# Minibinder mutants against an actinomycete polyketide cyclase / dehydrase and lipid transport protein

Target sequence: MERLDRDTVRLQVEATAESLYDLVSDVSRTPQWSPKVVSCSWLDGHTEAAVGARFLARNKERWLTWSNKPVVETTERGREFAFTRTEPGGGTIRWFYRFAPSGSGTIVEHGYEVLRPVPLALHVSLRVLLGIRDLRSDLHQNMTTSLGRLADIATTRPAQQAPTEPA

Starting binder sequence: MDARNVILAIIFPYEDFVEFYLVTRDGELESEEYPAEDVEIVSDPDDGELVVFIPDGPDPNRFVVLRVLREDGVPVYIAKPPP

Here is the predicted structure of the unmutated complex.
């Protein structure tokens, strides 16, 4: 039975590093690309990313929902946005987005590092409940999907061209 | 804790406290923690089952253990409410 340790995915995106950072650091938008996130909202009077800021993340997988309160670690605009999540059982996972200019766009790297593993018994039980045969592969696919959705969002013009509707 | 709202519990009986991870009927994963002296774990001598009691007023919550796993020397119970 394998425990998670680290993984990352990369994608060339034809958008600026700053625009991509501004997307991912706006945590309330996370459900737009992350398949399992239902909502995110800043806590403790914060309204934007800052080192030490916390946000409430509600997550869903199939029929199961859970919450955590990630803490922002890195806010280097156009270079890295990162936060640490404390998982059930005291497990701790660092999540990150990194950006590097590349040609006319940006290489986006999205991944995680396990700092403290979730207890194996809890990991196994949740996998069985949710029908996840290989959690590492499932997370890898989710990160790949997230990057694809981010690329679509970042290369699609904002709703400024949406139809104007009277109030 | 109201065990009537729980469909599965994952129970970590540490030396000083017992930590519960509870899957509710509404599909929430929640956690609760009790001092170890407040939790009674009873085994049947014929055992494929353990019963865990959490005294909580006049109607203590109980769970029937489905599986036991070992985590860093601690037995971890995967359990459900009785039928």
């Amino acid at each position: 039975m394998e425990r998670l340790d680290r993984d990352t995915v990369r994608l060339q995106v034809e958008a600026t590093a700053e625009s991509l950072y501004d997307l991912v650091s706006d945590v309330s938008r996370t459900p737009q690309w992350s398949p399992k996130v239902v909502s995110c909202s800043w806590l403790d009077g914060h309204t934007e990313a800052a080192v030490g800021a916390r946000f409430l993340a509600r997550n869903k997988e199939r029929w199961l929902t859970w919450s955590n309160k990630p803490v922002v670690e890195t806010t280097e605009r156009g270079r890295e946005f990162a936060f640490t999540r404390t998982e059930p059982g005291g497990g701790t996972i660092r999540w990150f987005y990194r950006f590097a200019p590349s040609g006319s766009g940006t290489i986006v790297e999205h991944g995680y590092e396990v700092l403290r593993p979730v207890p194996l018994a809890l990991h196994v039980s949740l996998r069985v409940l949710l029908g996840i045969r290989d959690l590492r592969s499932d997370l890898h696919q989710n990160m790949t999907t997230s990057l694809g959705r981010l690329a679509d969002i970042a290369t699609t013009r904002p709703a400024q061209q949406a139809p104007t509707e009277p109030a | 804790m109201d065990a009537r709202n729980v469909i599965l519990a994952i129970i970590f009986p540490y030396e000083d406290f017992v930590e519960f991870y509870l899957v509710t009927r509404d599909g929430e994963l929640e956690s609760e923690e009790y001092p170890a002296e407040d939790v009674e774990i009873v085994s049947d001598p014929d055992d494929g089952e353990l019963v865990v009691f959490i005294p909580d007023g006049p109607d203590p919550n109980r769970f029937v253990v489905l599986r036991v796993l070992r985590e860093d020397g601690v037995p971890v119970y995967i359990a459900k409410p009785p039928p």

All structures and effects come from computational prediction, and none is confirmed by experiment.

## Serine 31 to valine

Binder Ser31, in the third strand, makes no steady contact with the target. With valine here, the binder is predicted to bind far more avidly than the reference (the best design so far, initially the starting sequence).

Val31 packs against target Pro88 and Gly89, and the pose shifts. Binder Ile10 trades target Leu122 for Val128 and Leu129, binder Phe12 reaches target Ala121, and binder Ile7 and Leu8 lose their packing. Valine probably helps by covering a nonpolar patch with a compact side chain that also suits a strand. This mutant becomes the reference.

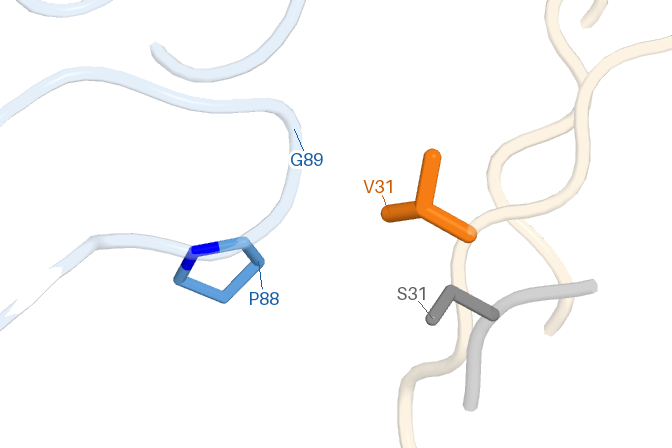
Serine 31 to valine beside target Pro88 and Gly89, with the old side chain gray, the new one orange and target residues blue. These views use one predicted model apiece and draw its polar contacts as dashes; a bond that most other predictions lack is treated as absent in the text.

## Isoleucine 7 to valine, valine 31 to serine, glutamate 40 to valine

Binder Val31 rests on target Pro88 and Gly89, while binder Ile7 and Glu40 have no steady partners. The mutant shows a large loss of predicted affinity.

No reliable pose emerges. Undoing the valine gain at position 31 is the likeliest cause, although the other replacements may contribute.

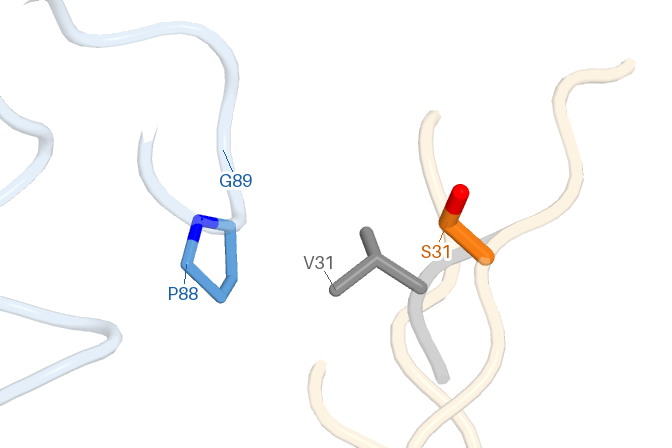
Valine 31 to serine, with target Pro88 and Gly89.

## Phenylalanine 12 to histidine

Binder Phe12, in the first strand, lies against Ala121 and Val124 of a target helix. The modelled grip of the histidine mutant loosens sharply.

The binder cannot be placed with confidence. Histidine is smaller and more polar than phenylalanine, and probably covers this hydrophobic surface poorly.

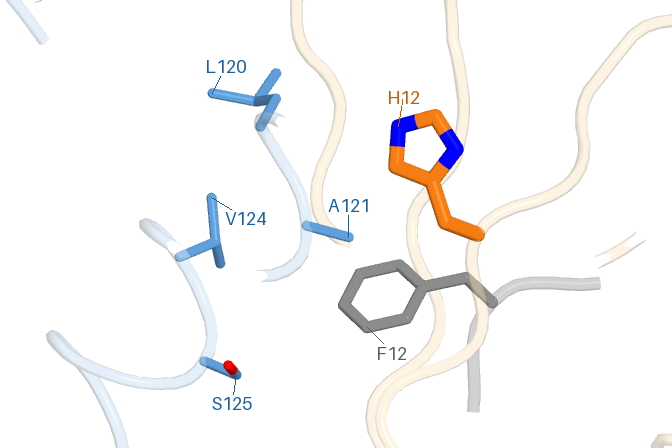
Phenylalanine 12 to histidine, with target Leu120, Ala121, Val124 and Ser125.

## Valine 65 to serine

Binder Val65 sits in the sixth strand and has no lasting target contact. Computed binding of the serine mutant is much weaker than that of the reference.

The pose becomes uncertain, which the contacts do not explain. Valine may support the binder's own fold here.

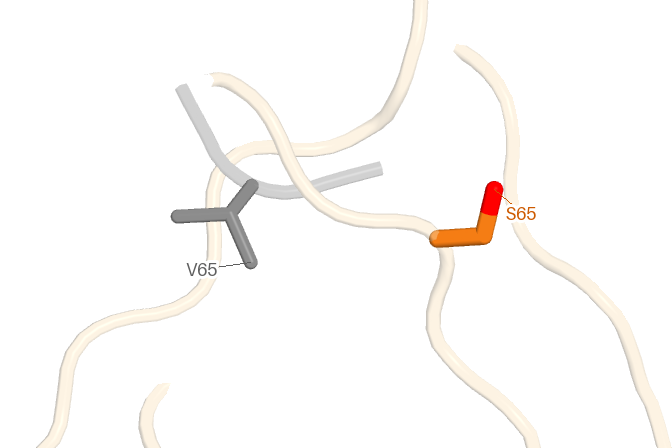
Valine 65 to serine, overlaid on the reference pose, with no target residue close enough to draw.

## Tyrosine 21 to phenylalanine, glutamate 28 to leucine, valine 31 to proline

Binder Tyr21 packs against target Ala121, Leu122 and Ser125, binder Glu28 grazes target Thr65, and binder Val31 covers target Pro88 and Gly89. The predicted outcome is a large loss of affinity.

Phe21 and Pro31 keep the same partners, and Leu28 forms a backbone hydrogen bond with target Thr65. However, binder Gly27 loses its backbone pairing with Thr65, and binder Val23 and Leu29 leave target Leu64. Proline, lacking an amide hydrogen, may distort the third strand, but its effect is not isolated.

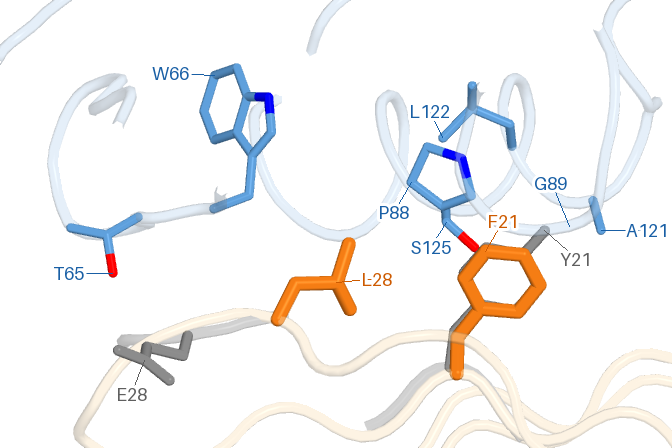
Tyrosine 21 to phenylalanine and glutamate 28 to leucine, with target Thr65, Pro88, Ala121, Leu122 and Ser125.

## Leucine 8 to serine, tyrosine 21 to leucine, aspartate 26 to glutamate, leucine 29 to methionine

Binder Leu8 and Asp26 only brush target Leu129 and Thr65, respectively. Binder Tyr21 lies on the target helix, while binder Leu29 packs against target Leu64 and pairs its backbone with Thr65. This mutant should bind far less avidly than the reference, according to the prediction.

It adopts no dependable pose. Removing the ring at position 21 and placing a more flexible chain at 29 could both weaken packing.

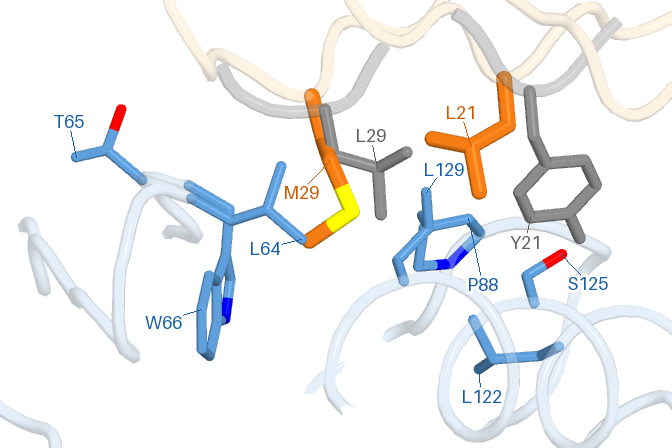
Leucine 29 to methionine and tyrosine 21 to leucine, with target Leu64, Thr65, Pro88, Leu122 and Ser125.

## Tyrosine 21 to phenylalanine, glutamate 33 to arginine, aspartate 46 to serine

Binder Tyr21 contacts target Ala121, Leu122 and Ser125, whereas binder Glu33 and Asp46 make no steady contact. The mutant gains predicted affinity.

Phe21 keeps those partners and adds target Pro88. Arg33, a long hydrogen bond donor, reaches the backbone of target Gly89, and Ser46 stays out of contact. Either new interaction could help, and phenylalanine alone seems unlikely to explain the earlier loss. All three replacements enter the reference.

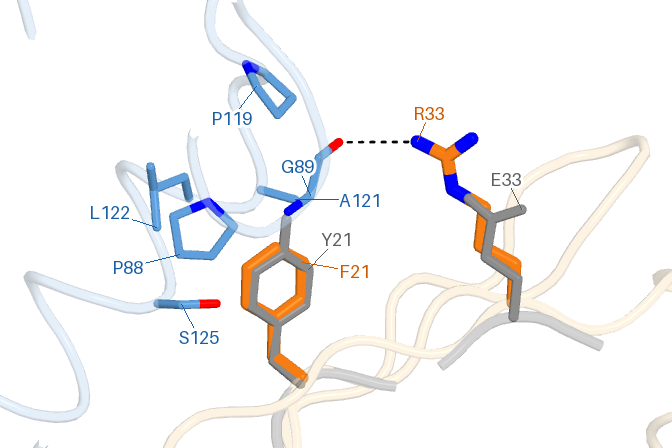
Tyrosine 21 to phenylalanine and glutamate 33 to arginine, with target Pro88, Gly89, Ala121, Leu122 and Ser125.

## Aspartate 26 to glutamate, valine 31 to isoleucine, glutamate 71 to isoleucine

Binder Asp26 skims target Thr65, and binder Val31 sits on target Pro88 and Gly89. Binder Glu71 packs against target Val124 and forms a salt bridge with Arg127. The mutant's predicted grip loosens greatly.

Glu26 has no steady partner, and Ile31 keeps valine's contacts. Ile71 packs against target Leu120 and Val124 but cannot pair with the arginine. The missing salt bridge is a plausible cause, though not separable from the other changes.

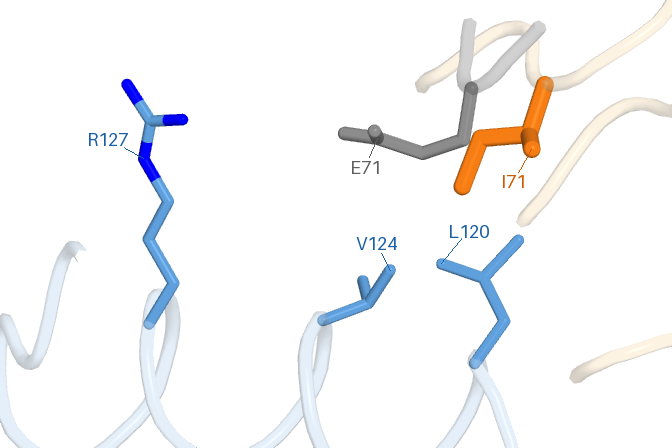
Glutamate 71 to isoleucine, with target Leu120, Val124 and Arg127.

## Isoleucine 10 to tyrosine, valine 23 to tyrosine, glutamate 71 to leucine

Binder Ile10 meets target Ser125, Val128 and Leu129, binder Val23 meets target Leu64 and Leu129, and binder Glu71 engages target Val124 and Arg127. The mutant's computed binding is far weaker than that of the reference.

No convincing complex forms. The tyrosines may crowd sites fitted to smaller aliphatic groups, and leucine cannot maintain the salt bridge.

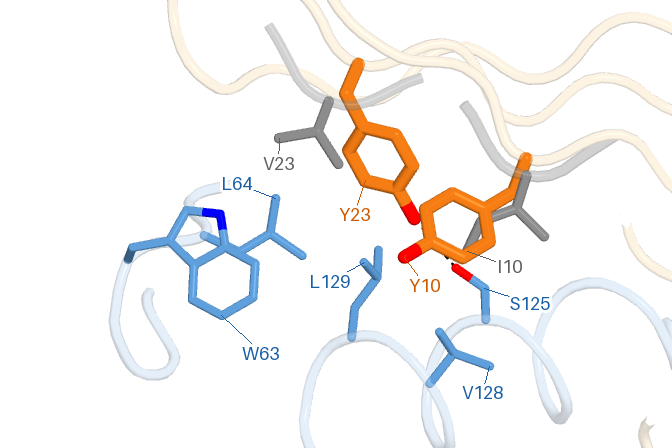
Isoleucine 10 to tyrosine and valine 23 to tyrosine, with target Trp63, Leu64, Ser125, Val128 and Leu129.

## Isoleucine 78 to valine

Binder Ile78, in the seventh strand, packs against target Val128. The predicted outcome of shortening it to valine is a large drop in affinity.

The docking becomes unreliable although only one carbon is removed. Isoleucine's extra reach may be needed to meet the target helix or to brace neighboring binder side chains.

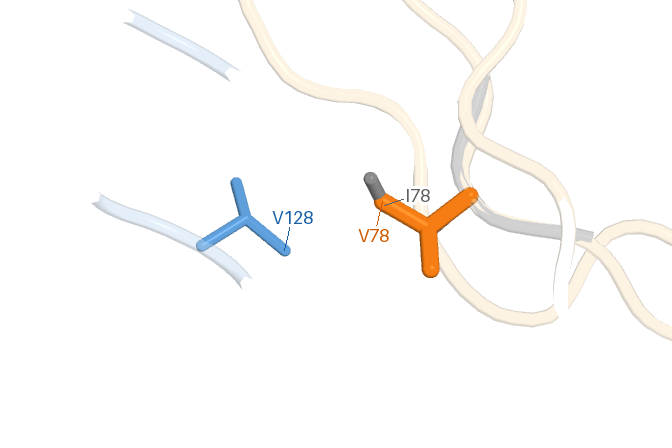
Isoleucine 78 to valine, overlaid on the reference pose, with target Val128.

## Phenylalanine 12 to tyrosine, glycine 27 to alanine, leucine 69 to methionine

Binder Phe12 covers target Ala121 and Val124, binder Gly27 hydrogen bonds through its backbone to target Thr65, and binder Leu69 lightly touches target Val128. The mutant is expected to bind much less avidly than the reference.

Its placement is uncertain. A hydroxyl at position 12 may suit the nonpolar site poorly, as histidine appears to, and alanine may resist a backbone shape that glycine allows.

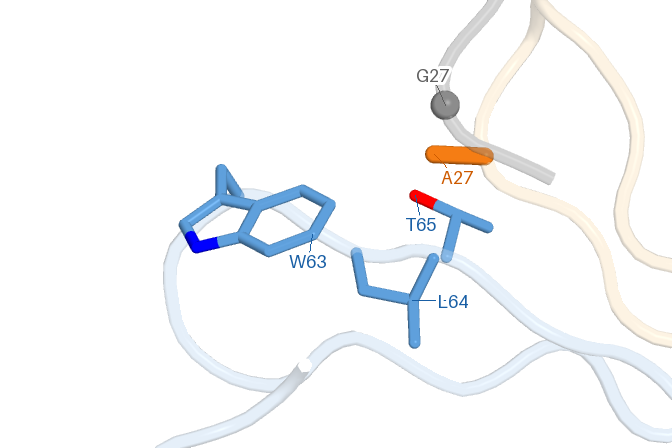
Glycine 27 to alanine, with target Trp63, Leu64 and Thr65.

## Glutamate 19 to leucine, leucine 29 to histidine, valine 31 to methionine

Binder Glu19 grazes target Gly89 and Ala121. Binder Leu29 pairs with the backbone of target Thr65 and packs against Pro88, while binder Val31 covers target Pro88 and Gly89. Predicted affinity falls steeply in this mutant.

Leu19 only brushes target Ala121. His29 contacts target Leu64, Trp66 and Pro88 and hydrogen bonds to the Thr65 backbone, but the backbone-to-backbone pairing is gone. Met31 leaves target Pro88 and lies on Gly89, Ala121 and Leu122. Binder Phe21 trades target Pro88 and Ala121 for Leu129, and binder Glu28 loses its hydrogen bond to target Thr65. The larger side chains seem to rearrange the interface unfavorably despite making new contacts.

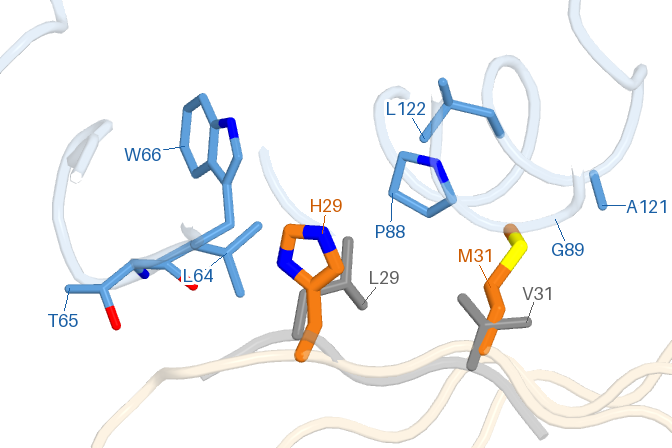
Leucine 29 to histidine and valine 31 to methionine, with target Leu64, Thr65, Trp66, Pro88, Gly89, Ala121 and Leu122.

## Isoleucine 10 to valine, phenylalanine 12 to glutamine, leucine 69 to asparagine, glutamate 71 to aspartate

Binder Ile10 and Phe12 cover the target helix between Ala121 and Leu129. Binder Leu69 skims target Val128, and binder Glu71 engages target Val124 and Arg127. The modelled grip loosens drastically.

No pose is trustworthy. Every replacement is shorter or more polar, so together they probably strip away hydrophobic cover, and aspartate may fall short of the arginine.

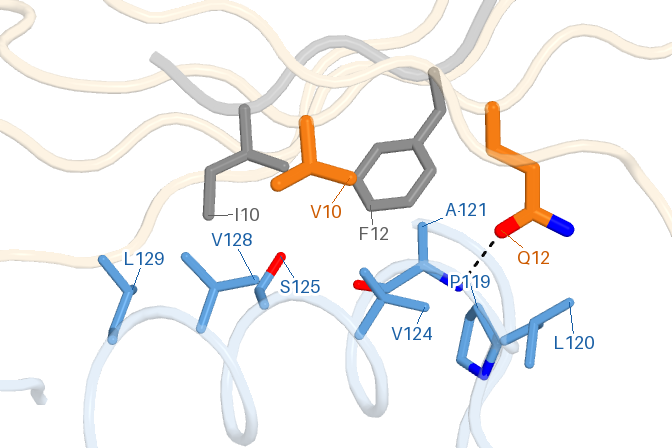
Isoleucine 10 to valine and phenylalanine 12 to glutamine, with target Ala121, Val124, Ser125, Val128 and Leu129.

## Valine 68 to aspartate, leucine 69 to phenylalanine, proline 82 to leucine

Binder Leu69 makes only slight contact with target Val128, and binder Val68 and Pro82 have no steady partners. The mutant's computed binding is stronger than that of the reference.

Phe69 packs against target Val124, while Asp68 and Leu82 remain out of contact. Binder Glu71 also gains target Leu120, and binder Val76 gains target Val124. The larger ring plausibly fills space beside the helix, although it is not tested alone. This mutant becomes the reference.

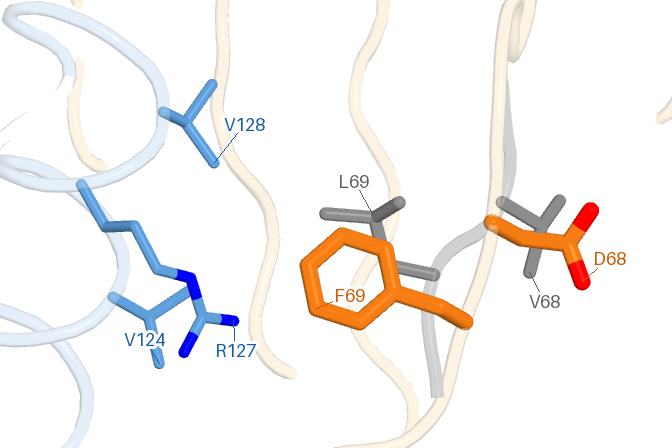
Leucine 69 to phenylalanine and valine 68 to aspartate, with target Val124, Arg127 and Val128.

## Glutamate 19 to aspartate, phenylalanine 21 to tyrosine, glutamate 37 to serine, proline 58 to glycine

Binder Glu19 brushes target Gly89 and Ala121, and binder Phe21 packs against target Pro88, Ala121, Leu122 and Ser125. The binder's loop residues Glu37 and Pro58 lack steady contacts. The predicted outcome is a gain of affinity.

Tyr21 keeps the helix contacts but loses target Pro88, and binder Arg33 loses its hydrogen bond to target Gly89. Asp19, Ser37 and Gly58 make no steady contact. These changes do not explain the gain, but they suggest that the lost interactions are dispensable. All four replacements are carried forward.

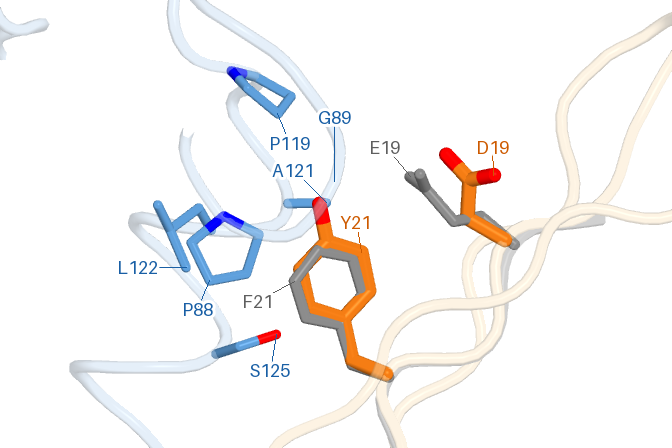
Phenylalanine 21 to tyrosine and glutamate 19 to aspartate, with target Pro88, Gly89, Ala121, Leu122 and Ser125.

## Phenylalanine 69 to tyrosine

Binder Phe69 rests on target Val124. The tyrosine mutant is predicted to bind about as avidly as the reference.

Tyr69 exchanges that packing for a hydrogen bond to target Arg127. Binder Glu71 gains contact with target Met1, while binder Glu28 loses its hydrogen bond to target Thr65. Gains and losses appear to cancel, and the reference keeps phenylalanine.

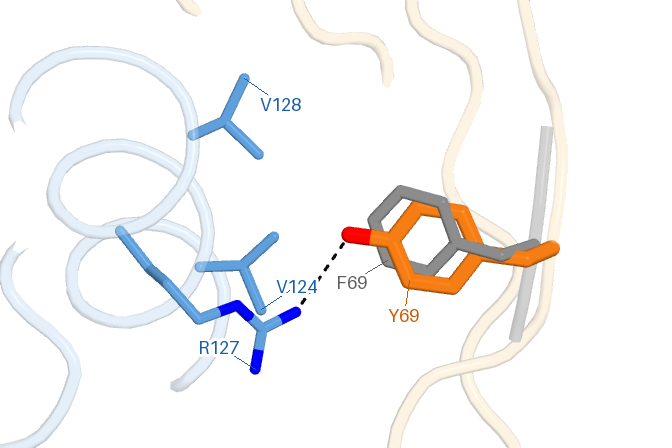
Phenylalanine 69 to tyrosine, with target Val124, Arg127 and Val128.

## Final design and the target's preferences

The best design has a confidently modelled interface and is predicted to bind far better than the start. It carries Asp19, Val31, Arg33, Ser37, Ser46, Gly58, Asp68, Phe69 and Leu82, with the original Tyr21 restored.

Final binder sequence: MDARNVILAIIFPYEDFVDFYLVTRDGELEVERYPASDVEIVSDPSDGELVVFIPDGGDPNRFVVLRDFREDGVPVYIAKPLP

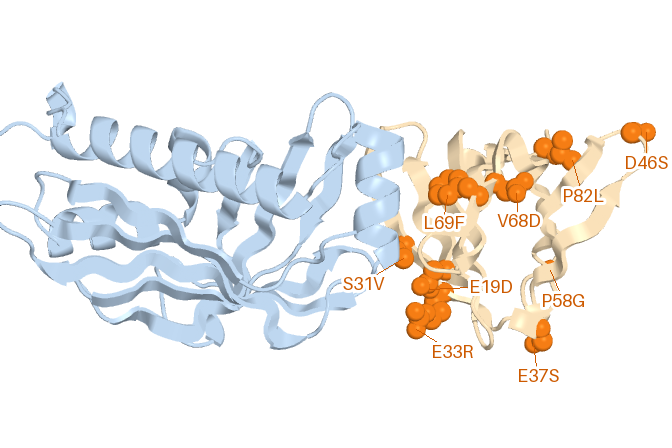
The final complex, with the target pale blue, the binder pale orange and side chains that differ from the start as orange spheres.

The predictions favor hydrophobic cover over the target helix from Leu120 to Leu129. On the binder, this means isoleucine at 10 and 78, phenylalanine at 12, and either phenylalanine or tyrosine at 21 and 69. Binder Glu71 adds a salt bridge to target Arg127.

Alongside, the predictions favor binder Gly27 and Leu29 pairing with the backbone of target Thr65, and a compact binder Val23 against target Trp63, Leu64 and Leu129. Binder Val31, on target Pro88 and Gly89, provides the only gain traced to a single replacement.

The clearest changes to avoid are histidine at binder position 12, valine at 78 and serine at 65, even though the last lies outside the interface. Bulkier residues at 10, 23 or 31, proline in the third strand and removal of the charge at 71 also look unfavorable, but that evidence comes only from combined replacements.